Side-chain replacements in a minibinder directed at XisI

A phenylalanine in a loop near the C-terminus was the most distinctive residue of the chosen site on the XisI protein of Cyanophyceae, a surface otherwise rich in helical leucines. An 86-residue minibinder faced it with two helices and two strands. All structures and binding effects described here, however believable, were computed rather than measured.

Target sequence: MDELEQYRTIIKTLLSEFTTRQYANPDILELQNKTVFDTTQDHYVVMSDGWKKNGSRMHGCLMDIQIINGKVWIQLDGTEYGIALDLMEAGIPMLLIKNNLAILLSQFPIT

Starting binder: MSEEDLYKIKVTLTLTDLKTGEKKVVVLEEEVEEATQEIVQVYAFEALREARKKAKNAIVKLHVSVKHGDKENSMTHEEPIKELFN

This is the structural model for those sequences.
Amino acid sequence: MDELEQYRTIIKTLLSEFTTRQYANPDILELQNKTVFDTTQDHYVVMSDGWKKNGSRMHGCLMDIQIINGKVWIQLDGTEYGIALDLMEAGIPMLLIKNNLAILLSQFPIT
Amino acid sequence: MSEEDLYKIKVTLTLTDLKTGEKKVVVLEEEVEEATQEIVQVYAFEALREARKKAKNAIVKLHVSVKHGDKENSMTHEEPIKELFN
Repeated sequence: MDELEQYRTIIKTLLSEFTTRQYANPDILELQNKTVFDTTQDHYVVMSDGWKKNGSRMHGCLMDIQIINGKVWIQLDGTEYGIALDLMEAGIPMLLIKNNLAILLSQFPIT
Repeated sequence: MSEEDLYKIKVTLTLTDLKTGEKKVVVLEEEVEEATQEIVQVYAFEALREARKKAKNAIVKLHVSVKHGDKENSMTHEEPIKELFN
């Protein structure tokens, strides 16, 4: 299997977990988490929709991961624990992942 | 051959629990023949992985230093631990 195709599969599998009942939120009425995957642009999104108990709309992006030039960019991570570690444990090399820590450390002068 | 020719990488994470104020420290020290941005990132992620086991909802003060001979560069950064994983 092509390494890039392996990474696509890992991303889709992990993001699809957010559409299961184990990610239900009892404080949100009619909660629906849906994936939107565009493999042509390598854009992988989880959208979250519902209503708060006071009747106001809840609508937003929960996860946004993109593959850009062979790197896995975490553009938005709505989890408390950070999906970067799950991606690495599933087999995406840490050095291919672009997140807040990676960007921060890219500015550190070694010499 | 000489240990003075080695790069000394030190990653220090000071975790302050957001609810209790309890502090915990994770330190990772390594000596390598060549230090790169990639190697520093690996050790910082390893330290953060250990830190997450100790506190899930904390402010992290990250200090990274690389020393080689008489030269030393360091950085310090502070933010909630979940933001560093985003």

Each mutant was built on and compared with the template, meaning the best design up to that point. Replacements were always in the binder.

Glu38, which lay in the first helix against target Leu95, was changed to Tyr. Against XisI, this replacement made for a worse binder in the prediction. The mutant could not be placed on the target with confidence, so no contacts were available to explain the loss.

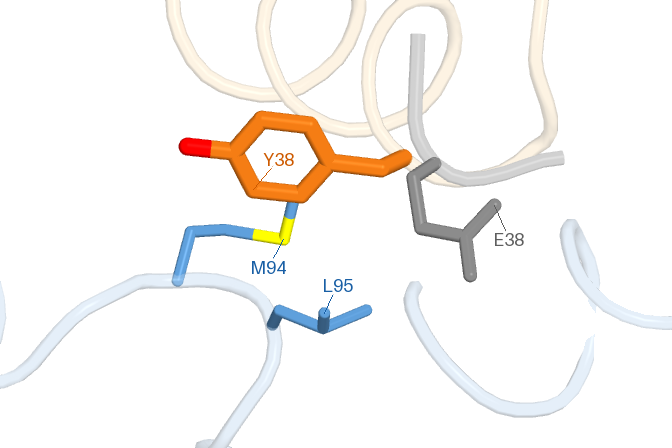
Glu38 to Tyr is shown near target Met94 and Leu95, with the old side chain gray, the new one orange and target residues blue. These views use one predicted model apiece and draw its polar contacts as dashes; the description keeps to bonds found in a majority of the models.

Val40 to Leu was paired with Arg52 to Tyr in the first helix. Val40 had only grazed target Leu105, Phe108 and Ile110, while Arg52 had hydrogen-bonded to the backbone of target Tyr81 and rested on Leu85. According to the prediction, the pair left the binder no better or worse at holding the target. Leu40 reached target Phe108 and Ile110, and Tyr52 met Glu80 without the hydrogen bond, so gains and losses may have cancelled.

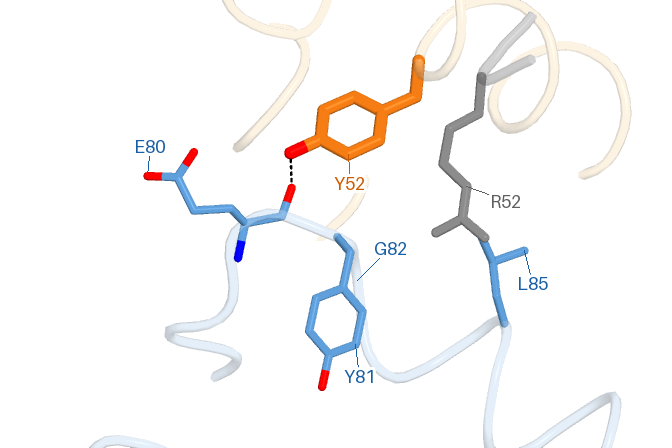
Arg52 to Tyr is shown with target Glu80, Tyr81, Gly82 and Leu85.

Phe45 to Ser and Arg49 to Trp followed in the same helix. Phe45 had nestled among target Met88, Met94 and Leu101, whereas Arg49 had scarcely reached Leu85. What followed for predicted binding was severe impairment. No reliable complex emerged. Stripping an aromatic ring from a hydrophobic patch was a plausible cause, although the bulky tryptophan could also have contributed.

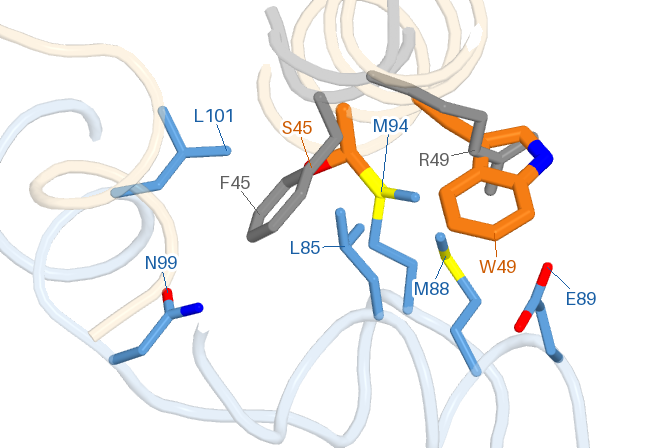
Phe45 to Ser and Arg49 to Trp are shown with target Leu85, Met88, Met94 and Leu101.

Leu84 of the second helix, in marginal contact with target Asn99, Asn100, Leu101 and Leu104, was changed to Phe. When this replacement was introduced, modelled binding improved, and the mutant became the template. The Phe84 backbone took over a hydrogen bond to target Asn99 from binder Phe85, and binder Tyr7 and Val40 settled against target Ile110 and Leu105, respectively. The larger ring may have helped by adjusting how the whole binder sat.

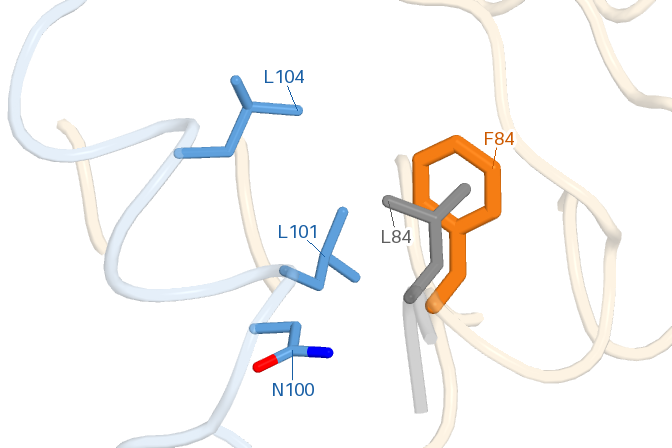
Leu84 to Phe is shown with target Asn100, Leu101 and Leu104.

Val66, a third-strand residue resting on target Phe108, was shortened to Ala. This mutant was expected to bind about as tightly as the template and was not retained. Ala66 still met target Phe108, and binder Val40 now joined it there, perhaps making up for the lost bulk.

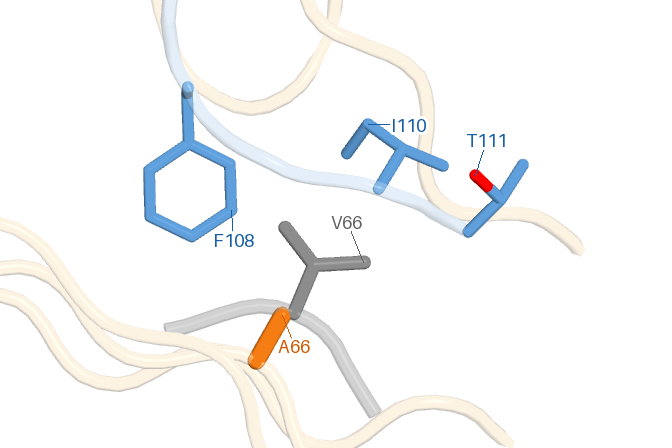
Val66 to Ala is shown with target Phe108, Ile110 and Thr111.

Ala35 to Gly, in a loop skimming target Ile110, was combined with Gln37 to Glu in the first helix. Gln37 had hydrogen-bonded to the target backbone at Ser106 and Phe108. Together they made for a worse predicted binder. Glu37 still touched target Ser106 but formed neither bond. Glutamate lacks the amide that lets glutamine donate to backbone carbonyls, a likely explanation, though added flexibility from glycine could not be excluded.

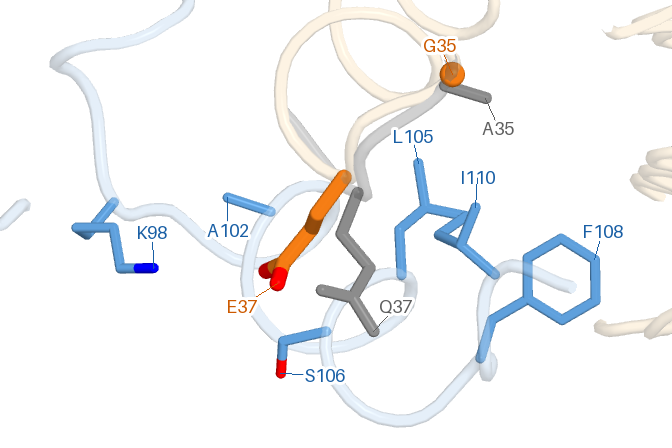
Gln37 to Glu and Ala35 to Gly are shown with target Leu105, Ser106, Phe108 and Ile110.

Val66 to Ala returned, now with Ala55 to Val in a loop and Ile59 to Leu in the third strand. Only Val66, against target Phe108, had held a persistent contact. By the prediction, this mutant held the target about as well as the template, which stayed in place. Ala66 kept its contact while Val55 and Leu59 remained off the interface, suggesting that these positions tolerated modest hydrophobic exchanges.

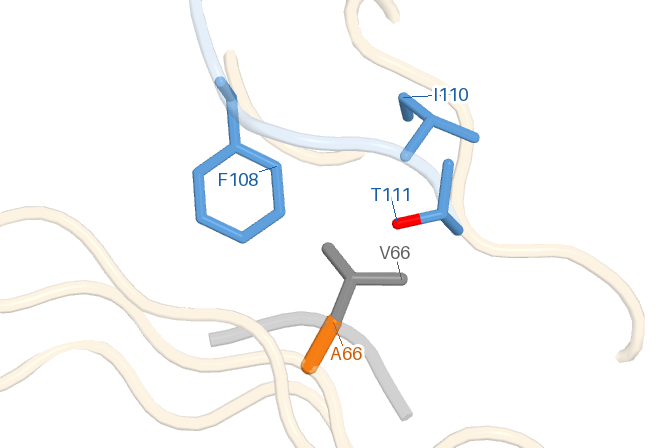
Val66 to Ala in the triple mutant is shown beside target Phe108, Ile110 and Thr111.

Leu48 to Met and Arg52 to Met in the first helix were joined by Ser74 to Trp in the fourth strand. Leu48 had leaned on target Leu101, Arg52 had bonded to the Tyr81 backbone, and Ser74 had brushed Phe108. The computed consequence was a large impairment of binding. Met48 nearly lost target Leu101, Met52 touched Tyr81 without a hydrogen bond, and Trp74 stayed peripheral. Looser packing around target Leu101 may have mattered, but no replacement was tested alone.

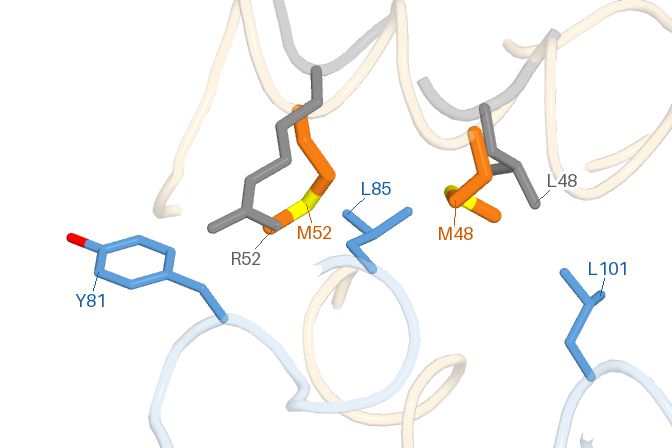
Arg52 to Met and Leu48 to Met are shown with target Tyr81, Leu85 and Leu101.

Val40 to Leu was next combined with Asn73 to Gln and Glu79 to Gln, both in the fourth strand. Val40 had contacted target Leu105, Asn73 had lain along Phe108, Pro109 and Thr111, and Glu79 had lacked a stable partner. With these replacements introduced, predicted binding improved, and all three entered the template. Leu40 shifted to target Phe108, Gln73 kept a hydrogen bond to the Pro109 backbone while adding one to Thr111, and Gln79 bonded to Asn100. The new polar contacts plausibly helped, although their shares were unresolved.

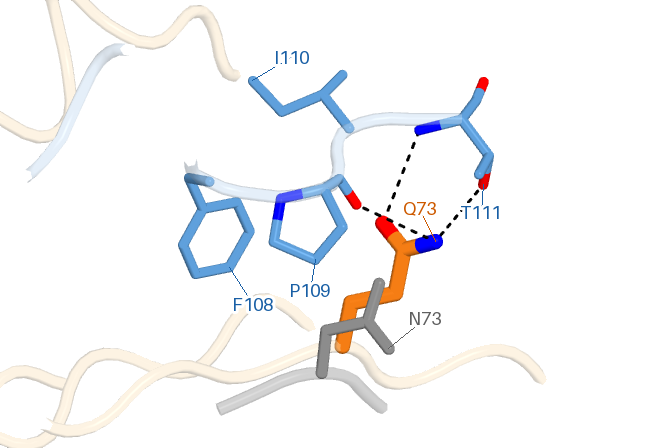
Asn73 to Gln is shown with target Phe108, Pro109, Ile110 and Thr111.

Val42 to Asn accompanied Arg52 to Met in the first helix. Val42 had sat against target Leu95, and Arg52 had retained its bond to the Tyr81 backbone. The mutant was expected to bind more weakly than the template. Both new side chains made only glancing contact, and binder Gln41 lost its hold on target Met94 and Ile97. A polar amide probably suited the hydrophobic surface opposite position 42 poorly, though Met52 may have shared the blame.

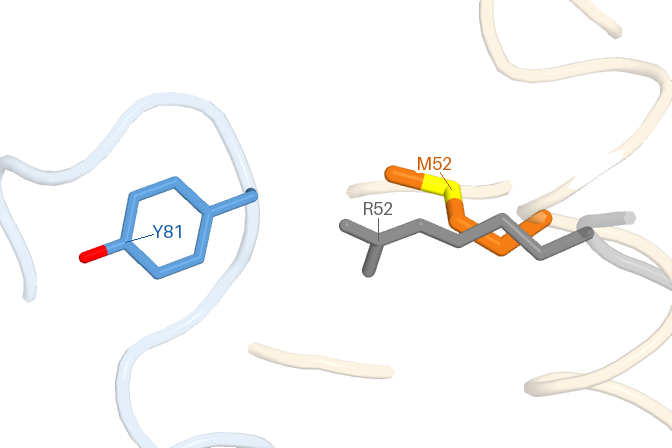
Arg52 to Met is shown with target Tyr81.

Leu48 to Tyr was made with Met75 to Trp. Leu48 had touched target Leu101, while Met75, in the fourth strand, had spanned Leu104, Leu105 and Phe108. In the model, the pair made for a far worse binder. Tyr48 found no lasting contact, Trp75 lost target Leu105, and binder Gln37 came away from target Ser106. One or both rings were perhaps too large for spaces that aliphatic chains had filled.

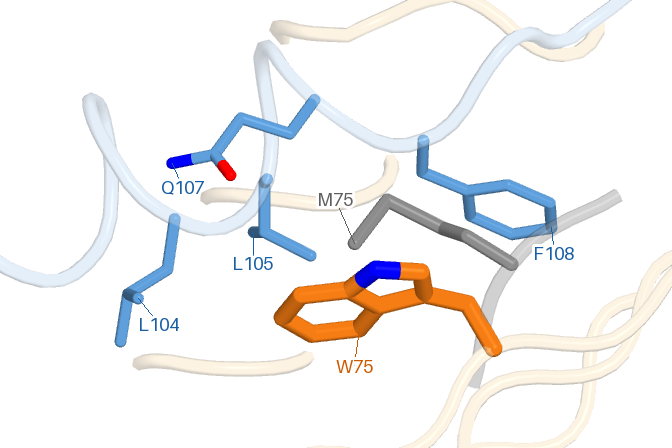
Met75 to Trp is shown with target Leu104, Leu105, Gln107 and Phe108.

Ala44 to Val, in the first helix against target Leu101, was coupled with the reversion of Gln73 to Asn. Gln73 had hydrogen-bonded to target Pro109 and Thr111. According to the prediction, the binder's hold was essentially unchanged, and the template was kept. Val44 additionally reached target Leu105, while Asn73 lost the hydrogen bonds. Either the extra packing compensated, or those bonds had contributed little.

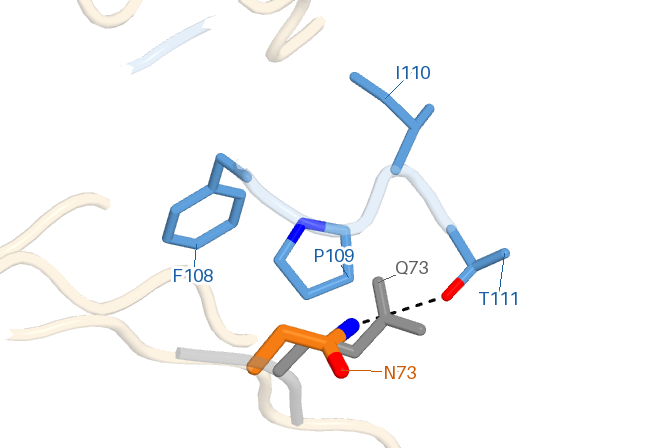
Gln73 to Asn is shown with target Phe108, Pro109, Ile110 and Thr111.

Glu38 to Asp, Arg52 to Gly and Glu83 to Gly were introduced together. Glu38 had formed a salt bridge with target Lys71, Arg52 had bonded to Tyr81, and Glu83, in the second helix, had grazed target Asn100. The modelled result was impaired binding. Asp38 paired with target Lys98 instead and the Gly83 backbone bonded to Asn100, but Gly52 made no stable contact. Glycine tends to destabilize helices, which may have outweighed the new interactions.

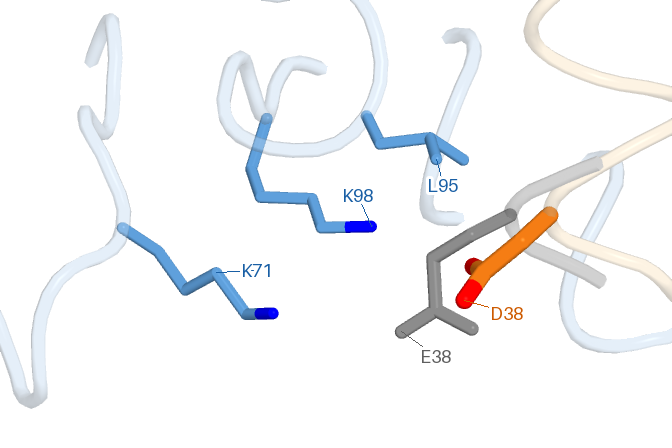
Glu38 to Asp is shown with target Lys71, Leu95 and Lys98.

Glu46 to Lys was paired with Arg52 to Ala in the first helix. Glu46 had made no consistent contact, and Arg52 had bonded to the backbone of target Tyr81. Once both were introduced, computed binding improved, and this mutant became the template. Lys46 lay against target Leu85 and Ala52 against Tyr81. A small, helix-favoring alanine may have allowed a closer fit, and lysine may have suited the acidic neighborhood of target Asp86, but the two effects were not separated.

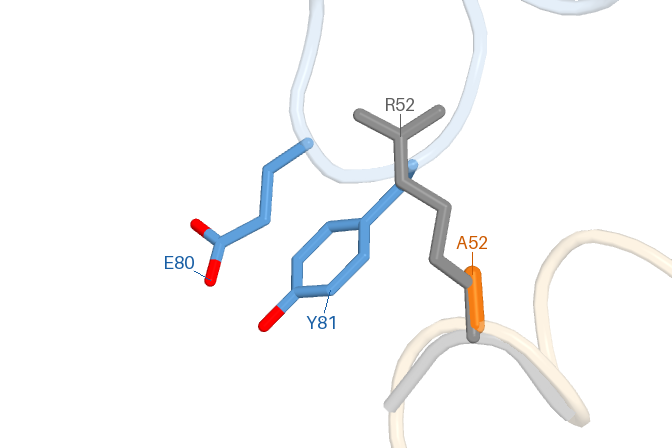
Arg52 to Ala is shown with target Glu80 and Tyr81, the old binder superimposed on the new pose.

Leu40, by then touching target Leu105, Phe108 and Ile110, was returned to Val. The mutant was expected to bind about as tightly as the template, which kept its leucine. Val40 retained only target Ile110, implying that the longer reach of leucine added little here.

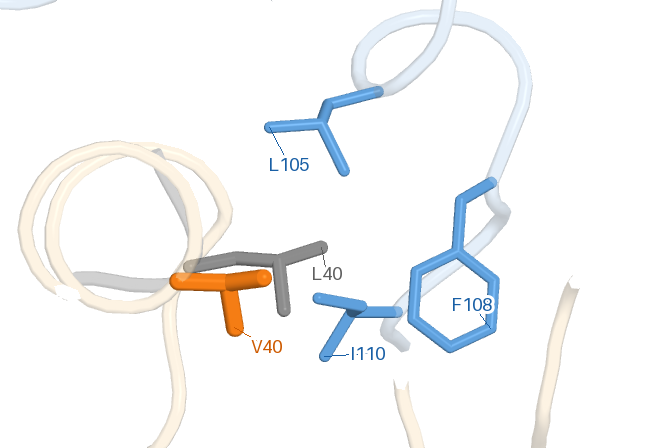
Leu40 to Val is shown with target Leu105, Phe108 and Ile110.

Val42, now resting on target Met94, was enlarged to Phe. This made for a practically unchanged binder in the prediction and was not adopted. Phe42 covered target Leu85, Met88 and Met94, but binder Lys46 lost its contact with Leu85, so the ring may simply have redistributed the packing.

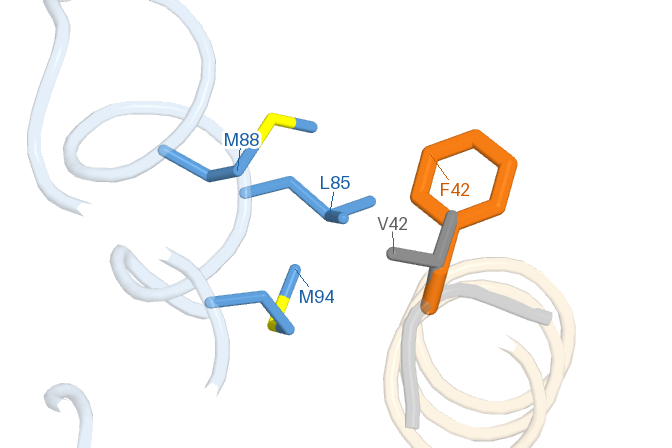
Val42 to Phe is shown with target Leu85, Met88 and Met94.

Gln37 to Leu, Met75 to Leu and Phe84 to Gly were combined. Gln37 had bonded to the target backbone at Leu105 and Phe108, Met75 had covered target Leu104, Leu105 and Phe108, and Phe84 had engaged target Leu101 and Leu104. According to the prediction, the binder became far worse at holding the target. Leu75 preserved the methionine's partners, but Leu37 offered packing without hydrogen bonds, and Gly84 left both leucines, bonding through its backbone to target Glu80. Positions 37 and 84 therefore seemed the likelier sources of the loss.

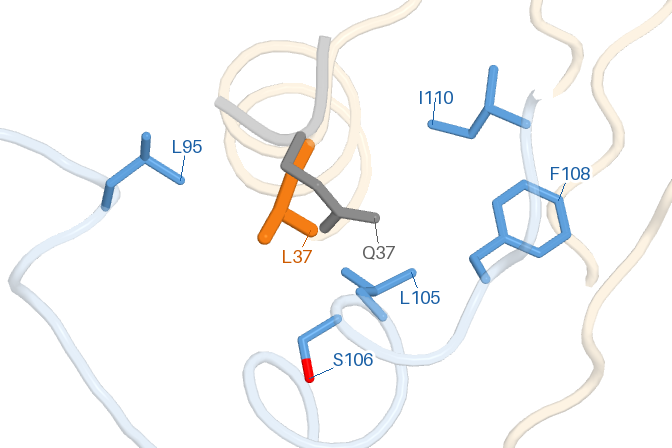
Gln37 to Leu is shown with target Leu95, Leu105, Ser106, Phe108 and Ile110.

Ala52 to Gln was made alongside Ser74 to Leu and Met75 to Asp. Ala52 had abutted target Tyr81, Ser74 had skimmed Phe108, and Met75 had bridged target Leu104, Leu105 and Phe108. What followed for predicted binding was a steep decline. Gln52 moved to target Glu80, Leu74 remained marginal, and Asp75 kept only Phe108. A short, charged side chain facing hydrophobic residues was probably costly, although its effect was not isolated.

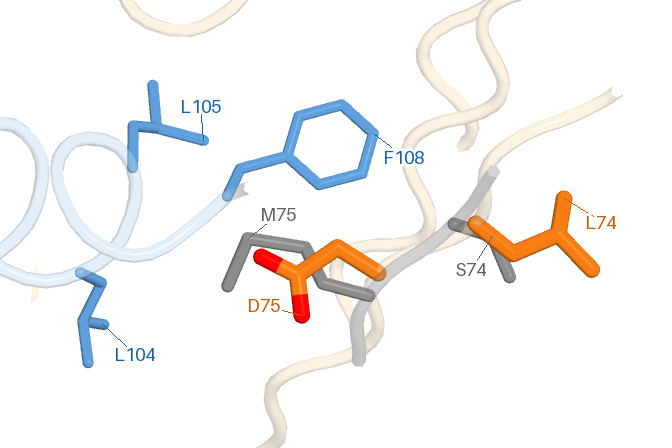
Met75 to Asp and Ser74 to Leu are shown with target Leu104, Leu105 and Phe108.

The best design overall carried Val40 to Leu, Glu46 to Lys, Arg52 to Ala, Asn73 to Gln, Glu79 to Gln and Leu84 to Phe. It was predicted to bind far better than the starting binder, and its interface was modelled with confidence.

Final binder: MSEEDLYKIKVTLTLTDLKTGEKKVVVLEEEVEEATQEILQVYAFKALREAAKKAKNAIVKLHVSVKHGDKEQSMTHEQPIKEFFN

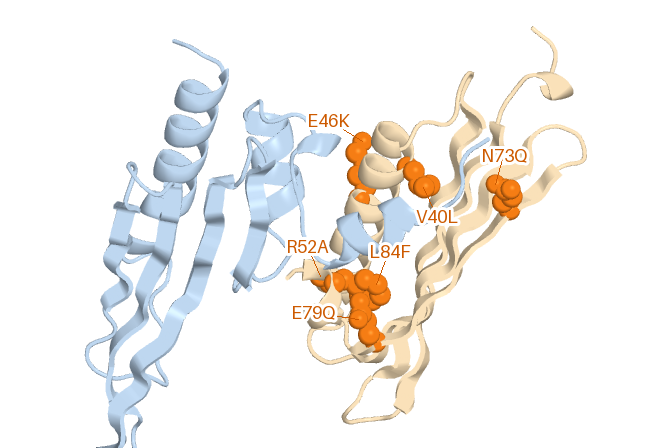
The final complex is shown with the target pale blue, the binder pale orange and side chains that differ from the start as orange spheres.

Taken together, the predictions favored a hydrophobic center in which binder Phe45 met target Leu85, Met94 and Leu101, binder Leu48 and Phe84 also covered target Leu101, and binder Met75 spanned target Leu104, Leu105 and Phe108. Only Phe84 was shown to improve predicted binding on its own. Around this center, the favored design placed Gln37 against the target backbone, Gln79 against target Asn100, and Lys46 with a small Ala52 along target Leu85 and Tyr81. Binder positions 40, 42 and 66 accepted hydrophobic side chains of differing size, and extra contacts at 40 or 42 brought no clear gain. The predictions argued against tyrosine at binder position 38 and, on the less certain evidence of combined replacements, against polar or charged residues at 42, 45 and 75, large rings at 48 and 75, loss of the amide at 37, and glycine in the contacting helices.